Scientist: The target is rice germin-like protein 8-14: LTQDFCVADLTCSDTPAGYPCKASVGAGDFAYHGLAAAGNTSNLIKAAVTPAFVGQFPGVNGLGISAARLDIAVGGVVPLHTHPAASELLFVTQGTVAAGFITSSSNTVYTRTLYAGDIMVFPQGLLHYQYNAGQSAAVALVAFSGPNPGLQITDYALFANNLPSAIVEKVTFLDDAQVKKLKSVLGGSG
The starting binder is a nanobody: AVQLQASGGGFVQPGGSLRLSCAASGFTSGIYATGWFRQAPGKEREFVSYIDNLWGYSYYEDSVKGRFTISRDNSKNTVYLQMNSLRAEDTATYYCAAKTTDSASYSAYQYWGQGTQVTVSS

A model of the two together, with the target as the first chain:
Amino acid sequence: LTQDFCVADLTCSDTPAGYPCKASVGAGDFAYHGLAAAGNTSNLIKAAVTPAFVGQFPGVNGLGISAARLDIAVGGVVPLHTHPAASELLFVTQGTVAAGFITSSSNTVYTRTLYAGDIMVFPQGLLHYQYNAGQSAAVALVAFSGPNPGLQITDYALFANNLPSAIVEKVTFLDDAQVKKLKSVLGGSG
Amino acid sequence: AVQLQASGGGFVQPGGSLRLSCAASGFTSGIYATGWFRQAPGKEREFVSYIDNLWGYSYYEDSVKGRFTISRDNSKNTVYLQMNSLRAEDTATYYCAAKTTDSASYSAYQYWGQGTQVTVSS
């Protein structure tokens, strides 16, 4: 930015470089209250990601940061996914989180068990996960090195779209019945 | 092409409830998020709520927070808007819409359903 801020004007079309600036701003444009409430973990993965990206928090536009809240019930998992547009810094505020990422150069898995007060980084573009290995609900704050980190979830990429079942079978070595069952669970076709 | 069909509108007294449905058909695999918009006569269309297709995160315009709940049934490709504690100012034609990108701009919603009328009057 060439000025102190550019609060996103979501009524205007965006570009890959960001959103146009609002003509007038107030103090409320620089604070966001939506992360105060816990996300709903009554779901298949027993986890919730509550975003504070530029769409929810227009004040971050052009500042090179955004945030989210992770809520992970006992045994819940944020599945293997990537953020194409940002690195991630995770700060555990409550409970225990087992997390890891997988390198692109050597397919090496780096894992760590994190307790309240611990931090971990997930480099931009790398596959990573967070799992609640503890005995109580886990909560983490995450920060991103961009206004919207993007998202690809590995199981959705395989089973929650129309990628042909034959291709999925060839690359995973799963049989046709297994692939079609997973597509049924995750809403895929093909 | 994505086809969206909104339904569930009707007449209700203040304080009452309605549940709107948005059924998607056709090529639905590219939908990033489904949202609800509303337009009262003589007014501009305004954003109400959305739900994304990845984490299932929901977001609400301030005037409906706590009264409206958006949800998704993936097995039916249907998004619901549960509207409680309805007020006269909620009277509008309600539209569901879908976008295929993660842009936060309201102009990113490129696929629109037919409207369903909600009338809140004593």
Where do they meet?

Colleague: Numbering each chain sequentially, without an antibody scheme, the binder's CDR2 lies against a largely hydrophobic target patch including Val49, Pro51 and Leu151. CDR3 hydrogen-bonds to target loops, at Asn148 and between Leu10 and Tyr19. All structures and outcomes here are computed predictions, not measurements.

Scientist: The starting design is our first reference. What about N53W? The CDR2 asparagine only grazes target Tyr156.

Colleague: Predicted affinity is essentially unchanged, so the reference stays. Tryptophan finds no lasting partner, while contacts elsewhere are both gained and lost.

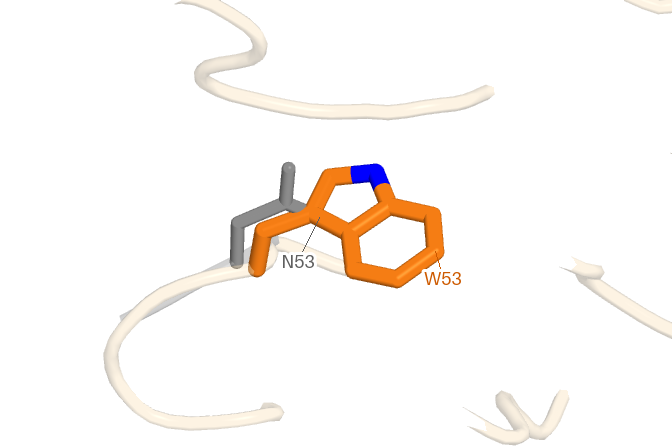
N53W, with the old side chain gray and the new orange; target residues, blue in other close-ups, are too distant to appear. The close-ups each come from a single predicted structure, whose polar contacts are dashed; the text goes by what most predictions agree on, which may be fewer bonds.

Scientist: And N53W/L54M? Binder Leu54 rests against target Leu151, Ile153 and Tyr156, its backbone hydrogen-bonding to the last.

Colleague: Again, predicted affinity holds level. Methionine keeps those neighbours without the hydrogen bond, so it may be a comparable hydrophobic filler.

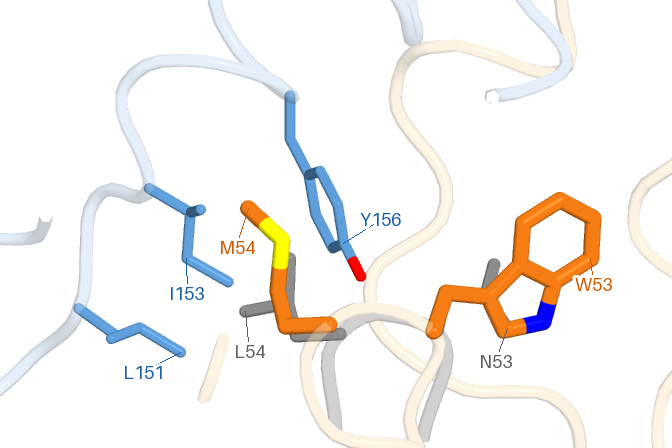
N53W/L54M with target Leu151, Ile153 and Tyr156.

Scientist: What about T101S/S107R in CDR3? Thr101 has no stable contact, and Ser107 hydrogen-bonds to target Ser13.

Colleague: Predicted affinity increases, and this candidate becomes the reference. Arg107 hydrogen-bonds to the target's Thr11 backbone and lies against Cys12 and Ser13. Its reach plausibly helps, though neither substitution is tested alone.

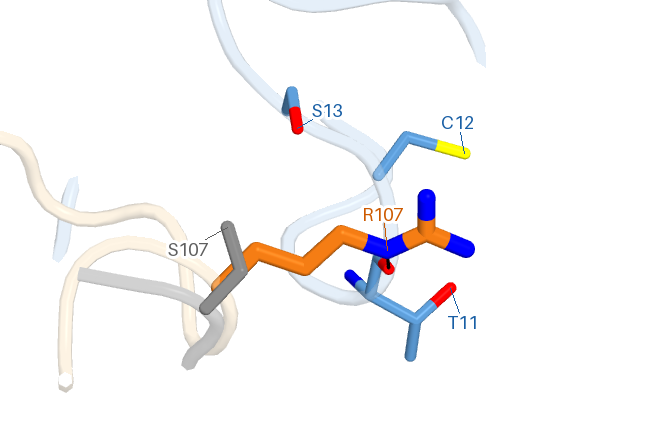
S107R with target Thr11, Cys12 and Ser13.

Scientist: S103G? That serine hydrogen-bonds to target Asp14.

Colleague: It is expected to hurt badly, and no reliable binding pose emerges. Glycine removes the hydroxyl and may also loosen CDR3.

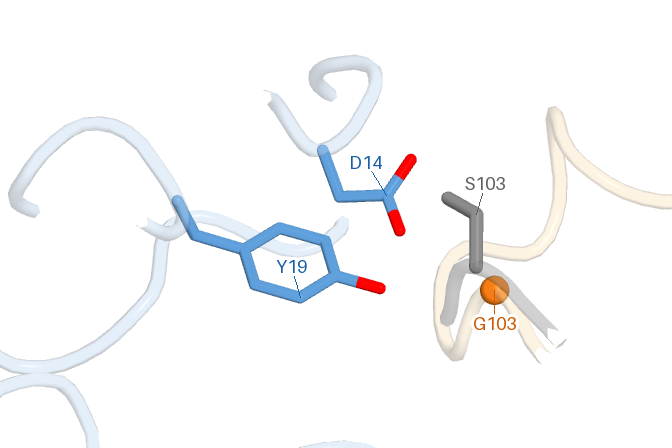
S103G with target Asp14 and Tyr19.

Scientist: How about S105L? The serine hydrogen-bonds to the target's Cys12 backbone and touches Ser13.

Colleague: Predicted affinity decreases sharply, and the binder's placement becomes uncertain. Leucine's side chain cannot form that bond and may crowd the target loop.

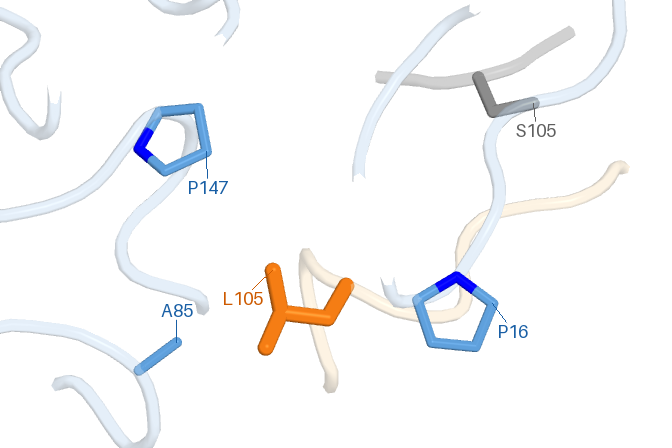
S105L, with the old binder overlaid on the new pose, and target Pro16, Ala85 and Pro147.

Scientist: And Y57V/S105Y? It replaces the same serine, plus CDR2's Tyr57, which lies against target Thr50, Pro51 and Gln56.

Colleague: This is expected to be a much weaker binder, with no dependable pose. Losing Ser105 could suffice, so valine's share is unclear.

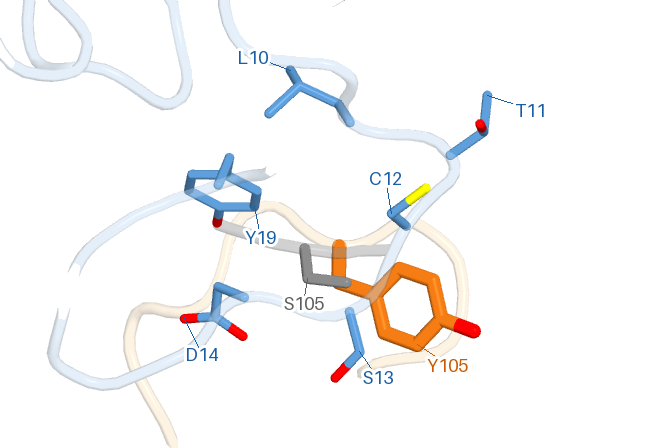
S105Y with target Leu10 through Asp14 and Tyr19.

Scientist: W55Y/Y106M? Binder Trp55 touches target Ile45, Val49, Val78, Pro79, Leu151 and Ile153. Binder Tyr106 touches target Leu10 and Thr11, with a backbone-to-backbone hydrogen bond to Leu10.

Colleague: Predicted affinity stays about the same. Tyr55 meets target Val49, Phe53 and Leu151, and Met106 keeps the bond and packing with Leu10, apparently preserving enough of both roles.

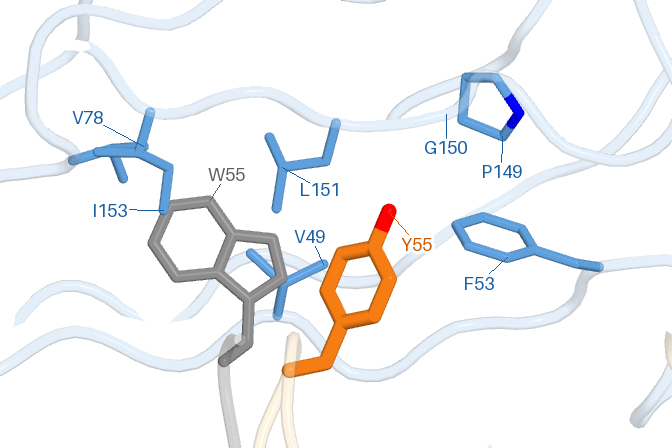
W55Y with target residues including Val49, Phe53 and Leu151.

Scientist: What about W55F/S103Y, replacing that tryptophan and the serine bonded to target Asp14?

Colleague: The pair is predicted to diminish binding greatly, leaving no trustworthy pose. Position 103 is the likelier cause, since position 55 has already accommodated a smaller ring.

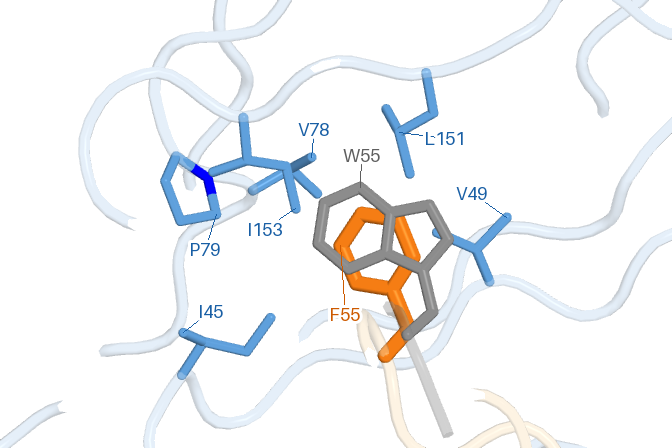
W55F with target Ile45, Val49, Val78, Pro79, Leu151 and Ile153.

Scientist: And W55I alone, on the same hydrophobic patch?

Colleague: It is expected to neither help nor hurt. Isoleucine only brushes target Leu151, Ile153 and Tyr156, but binder Leu54 gains packing against the latter two, perhaps compensating.

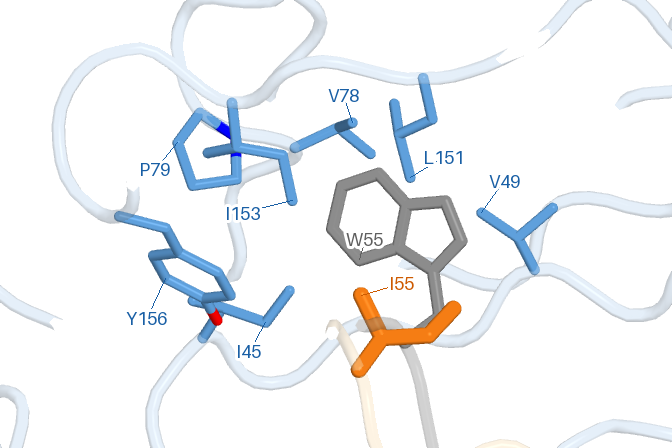
W55I with target residues including Leu151, Ile153 and Tyr156.

Scientist: Y32R/A33S? Neither CDR1 residue consistently touches the target.

Colleague: The pair is predicted to boost binding and joins the reference. Neither new residue makes a lasting contact, but binder Trp55 trades target Ile45, Val78 and Pro79 for Phe53, His83 and Pro149. The effect may be indirect, through loop positioning.

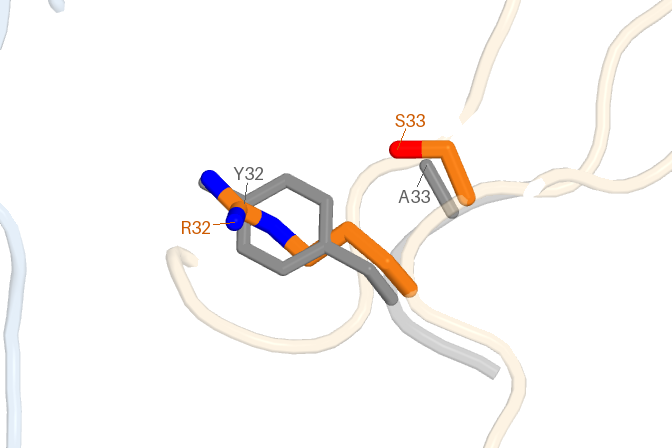
Y32R/A33S, with no target residue near enough to draw.

Scientist: What about S103R/A104P? The serine bonds to target Asp14, while the alanine touches target Tyr19 and hydrogen-bonds to it through its backbone.

Colleague: Predicted affinity decreases steeply. Arg103 forms a salt bridge with Asp14, and Pro104 touches target Tyr19 and Gly55. However, position 104's backbone bond disappears, as does binder Asp102's bond to target Asn148. Bulk or proline's rigidity may distort CDR3.

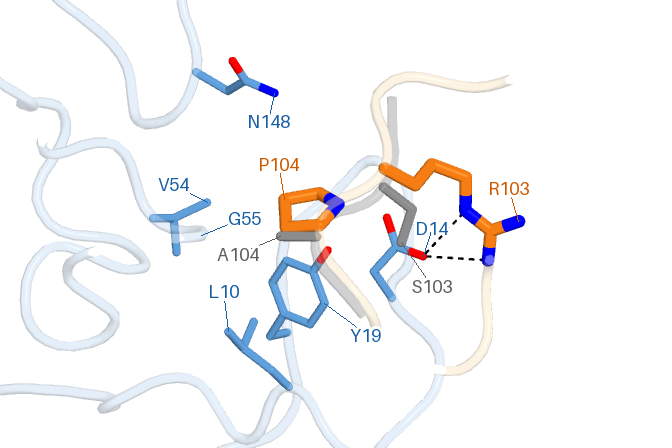
S103R/A104P with target residues including Asp14, Tyr19, Gly55 and Asn148.

Scientist: Y50N/Y106M? Binder Tyr50 hydrogen-bonds to target Gln56, and Tyr106 sits against target Leu10 and Thr11.

Colleague: This candidate is expected to be a weaker binder. Asn50 loses Gln56, and Met106 retains only its backbone bond. Methionine was tolerated in another pairing, which points tentatively to the shortened side chain at 50.

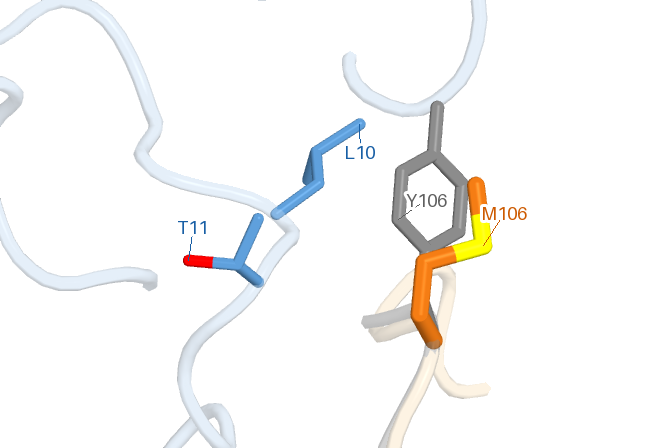
Y106M with target Leu10 and Thr11.

Scientist: And N53F? In the current reference, that asparagine has no persistent target contact.

Colleague: Predicted affinity increases, making this the reference. Phenylalanine has no persistent contact either, so the contacts don't explain the gain.

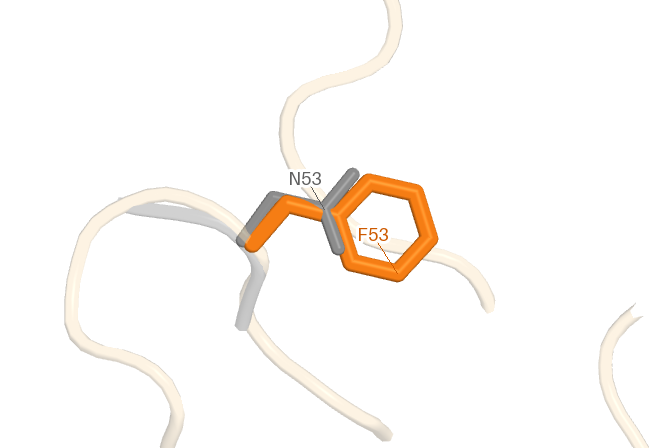
N53F, with no target residue near enough to draw.

Scientist: D102L/S105A? The aspartate hydrogen-bonds to target Asn148, the serine to the target's Cys12 backbone.

Colleague: Together they are expected to hurt severely. Both new residues merely skim the target, probably because nonpolar side chains cannot replace those bonds.

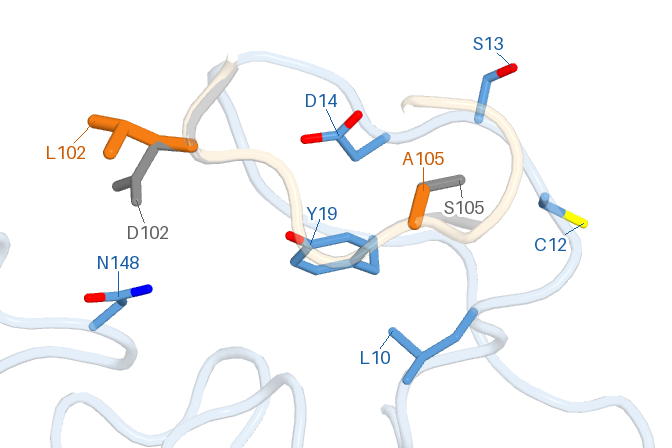
D102L/S105A with target residues including Cys12, Asp14, Tyr19 and Asn148.

Scientist: What about D102T alone, changing the partner of target Asn148?

Colleague: It is predicted to diminish binding. Threonine is polar but hardly reaches Asn148, suggesting that the bond depends on aspartate's geometry or charge.

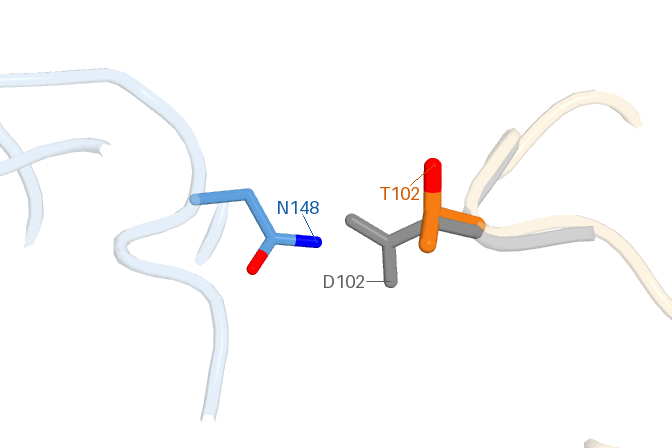
D102T with target Asn148.

Scientist: Y106Q/R107H? The tyrosine lies against target Leu10 and Thr11, while the arginine bonds to Thr11's backbone and touches Cys12.

Colleague: Predicted affinity decreases. His107 keeps arginine's contacts, and Gln106 keeps the backbone bond and Thr11 contact but loses packing against Leu10. That loss may matter, as may histidine's weaker charge.

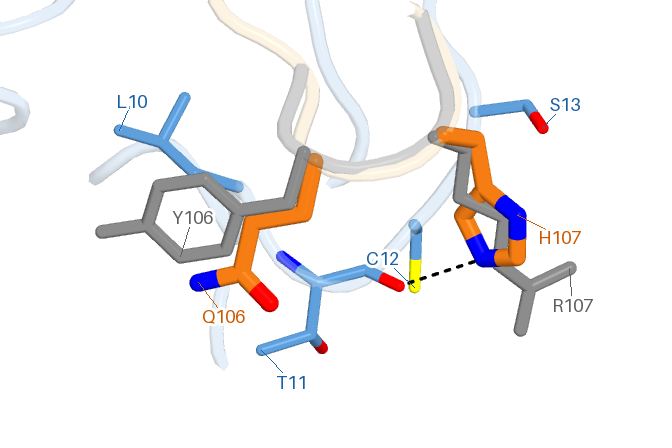
Y106Q/R107H with target Leu10 through Ser13.

Scientist: And L54V/Y106V? The leucine touches target Leu151, the tyrosine target Leu10 and Thr11.

Colleague: Predicted affinity probably decreases, though this is uncertain. Val54 still meets Leu151. Val106 retains the backbone bond and Thr11 contact, but may be too short to cover Leu10.

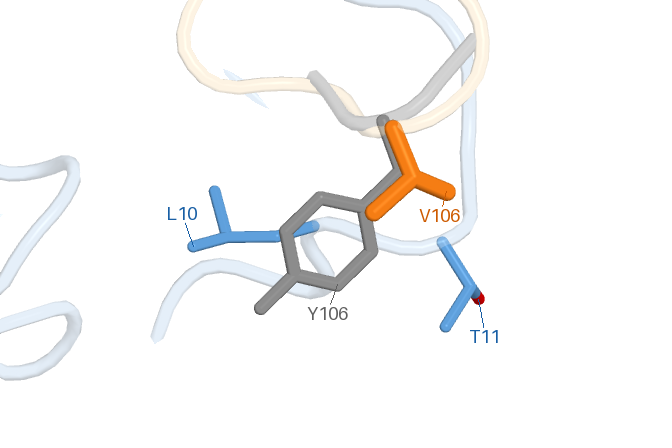
Y106V with target Leu10 and Thr11.

Scientist: What about D102L/S103N, replacing the hydrogen-bond partners of target Asn148 and Asp14?

Colleague: It is expected to be a far weaker binder. Asn103 still bonds to Asp14, but Leu102 only grazes target Tyr19, Asn148 and Gly150. Losing the Asn148 bond again seems costly, though asparagine could contribute.

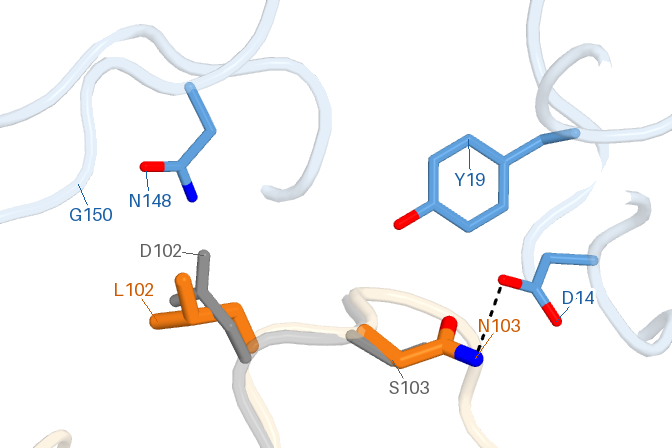
D102L/S103N with target Asp14, Tyr19, Asn148 and Gly150.

Scientist: Which design is best overall?

Colleague: The one carrying Y32R/A33S/N53F/T101S/S107R, expected to be a much stronger binder than the start: AVQLQASGGGFVQPGGSLRLSCAASGFTSGIRSTGWFRQAPGKEREFVSYIDFLWGYSYYEDSVKGRFTISRDNSKNTVYLQMNSLRAEDTATYYCAAKTSDSASYRAYQYWGQGTQVTVSS

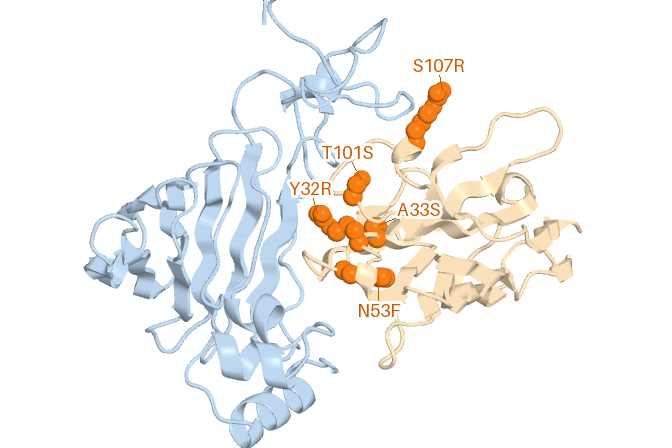
The final complex, target pale blue and binder pale orange, with side chains that differ from the start as orange spheres.

Scientist: So what does this target want from a binder?

Colleague: The predictions favor short, polar CDR3 side chains: Asp102 for target Asn148, Ser103 for Asp14, and Ser105 for the Cys12 backbone. Between them, Ala104 offers its backbone to target Tyr19. Larger residues follow, with Tyr106 covering target Leu10 and Thr11, and Arg107 reaching the Thr11 backbone.

In CDR2, they favor keeping Tyr50 and Tyr59 at target Gln56, and Tyr57 against target Thr50 and Pro51. Binder positions 54 and 55 accept several largely hydrophobic side chains near target Leu151. The binder's Phe53 and its Arg32/Ser33 pair are favored despite lacking stable target contacts.

Above all, avoid disturbing binder positions 102 to 105. Every candidate that changes them has lower predicted affinity, even one that gains a salt bridge.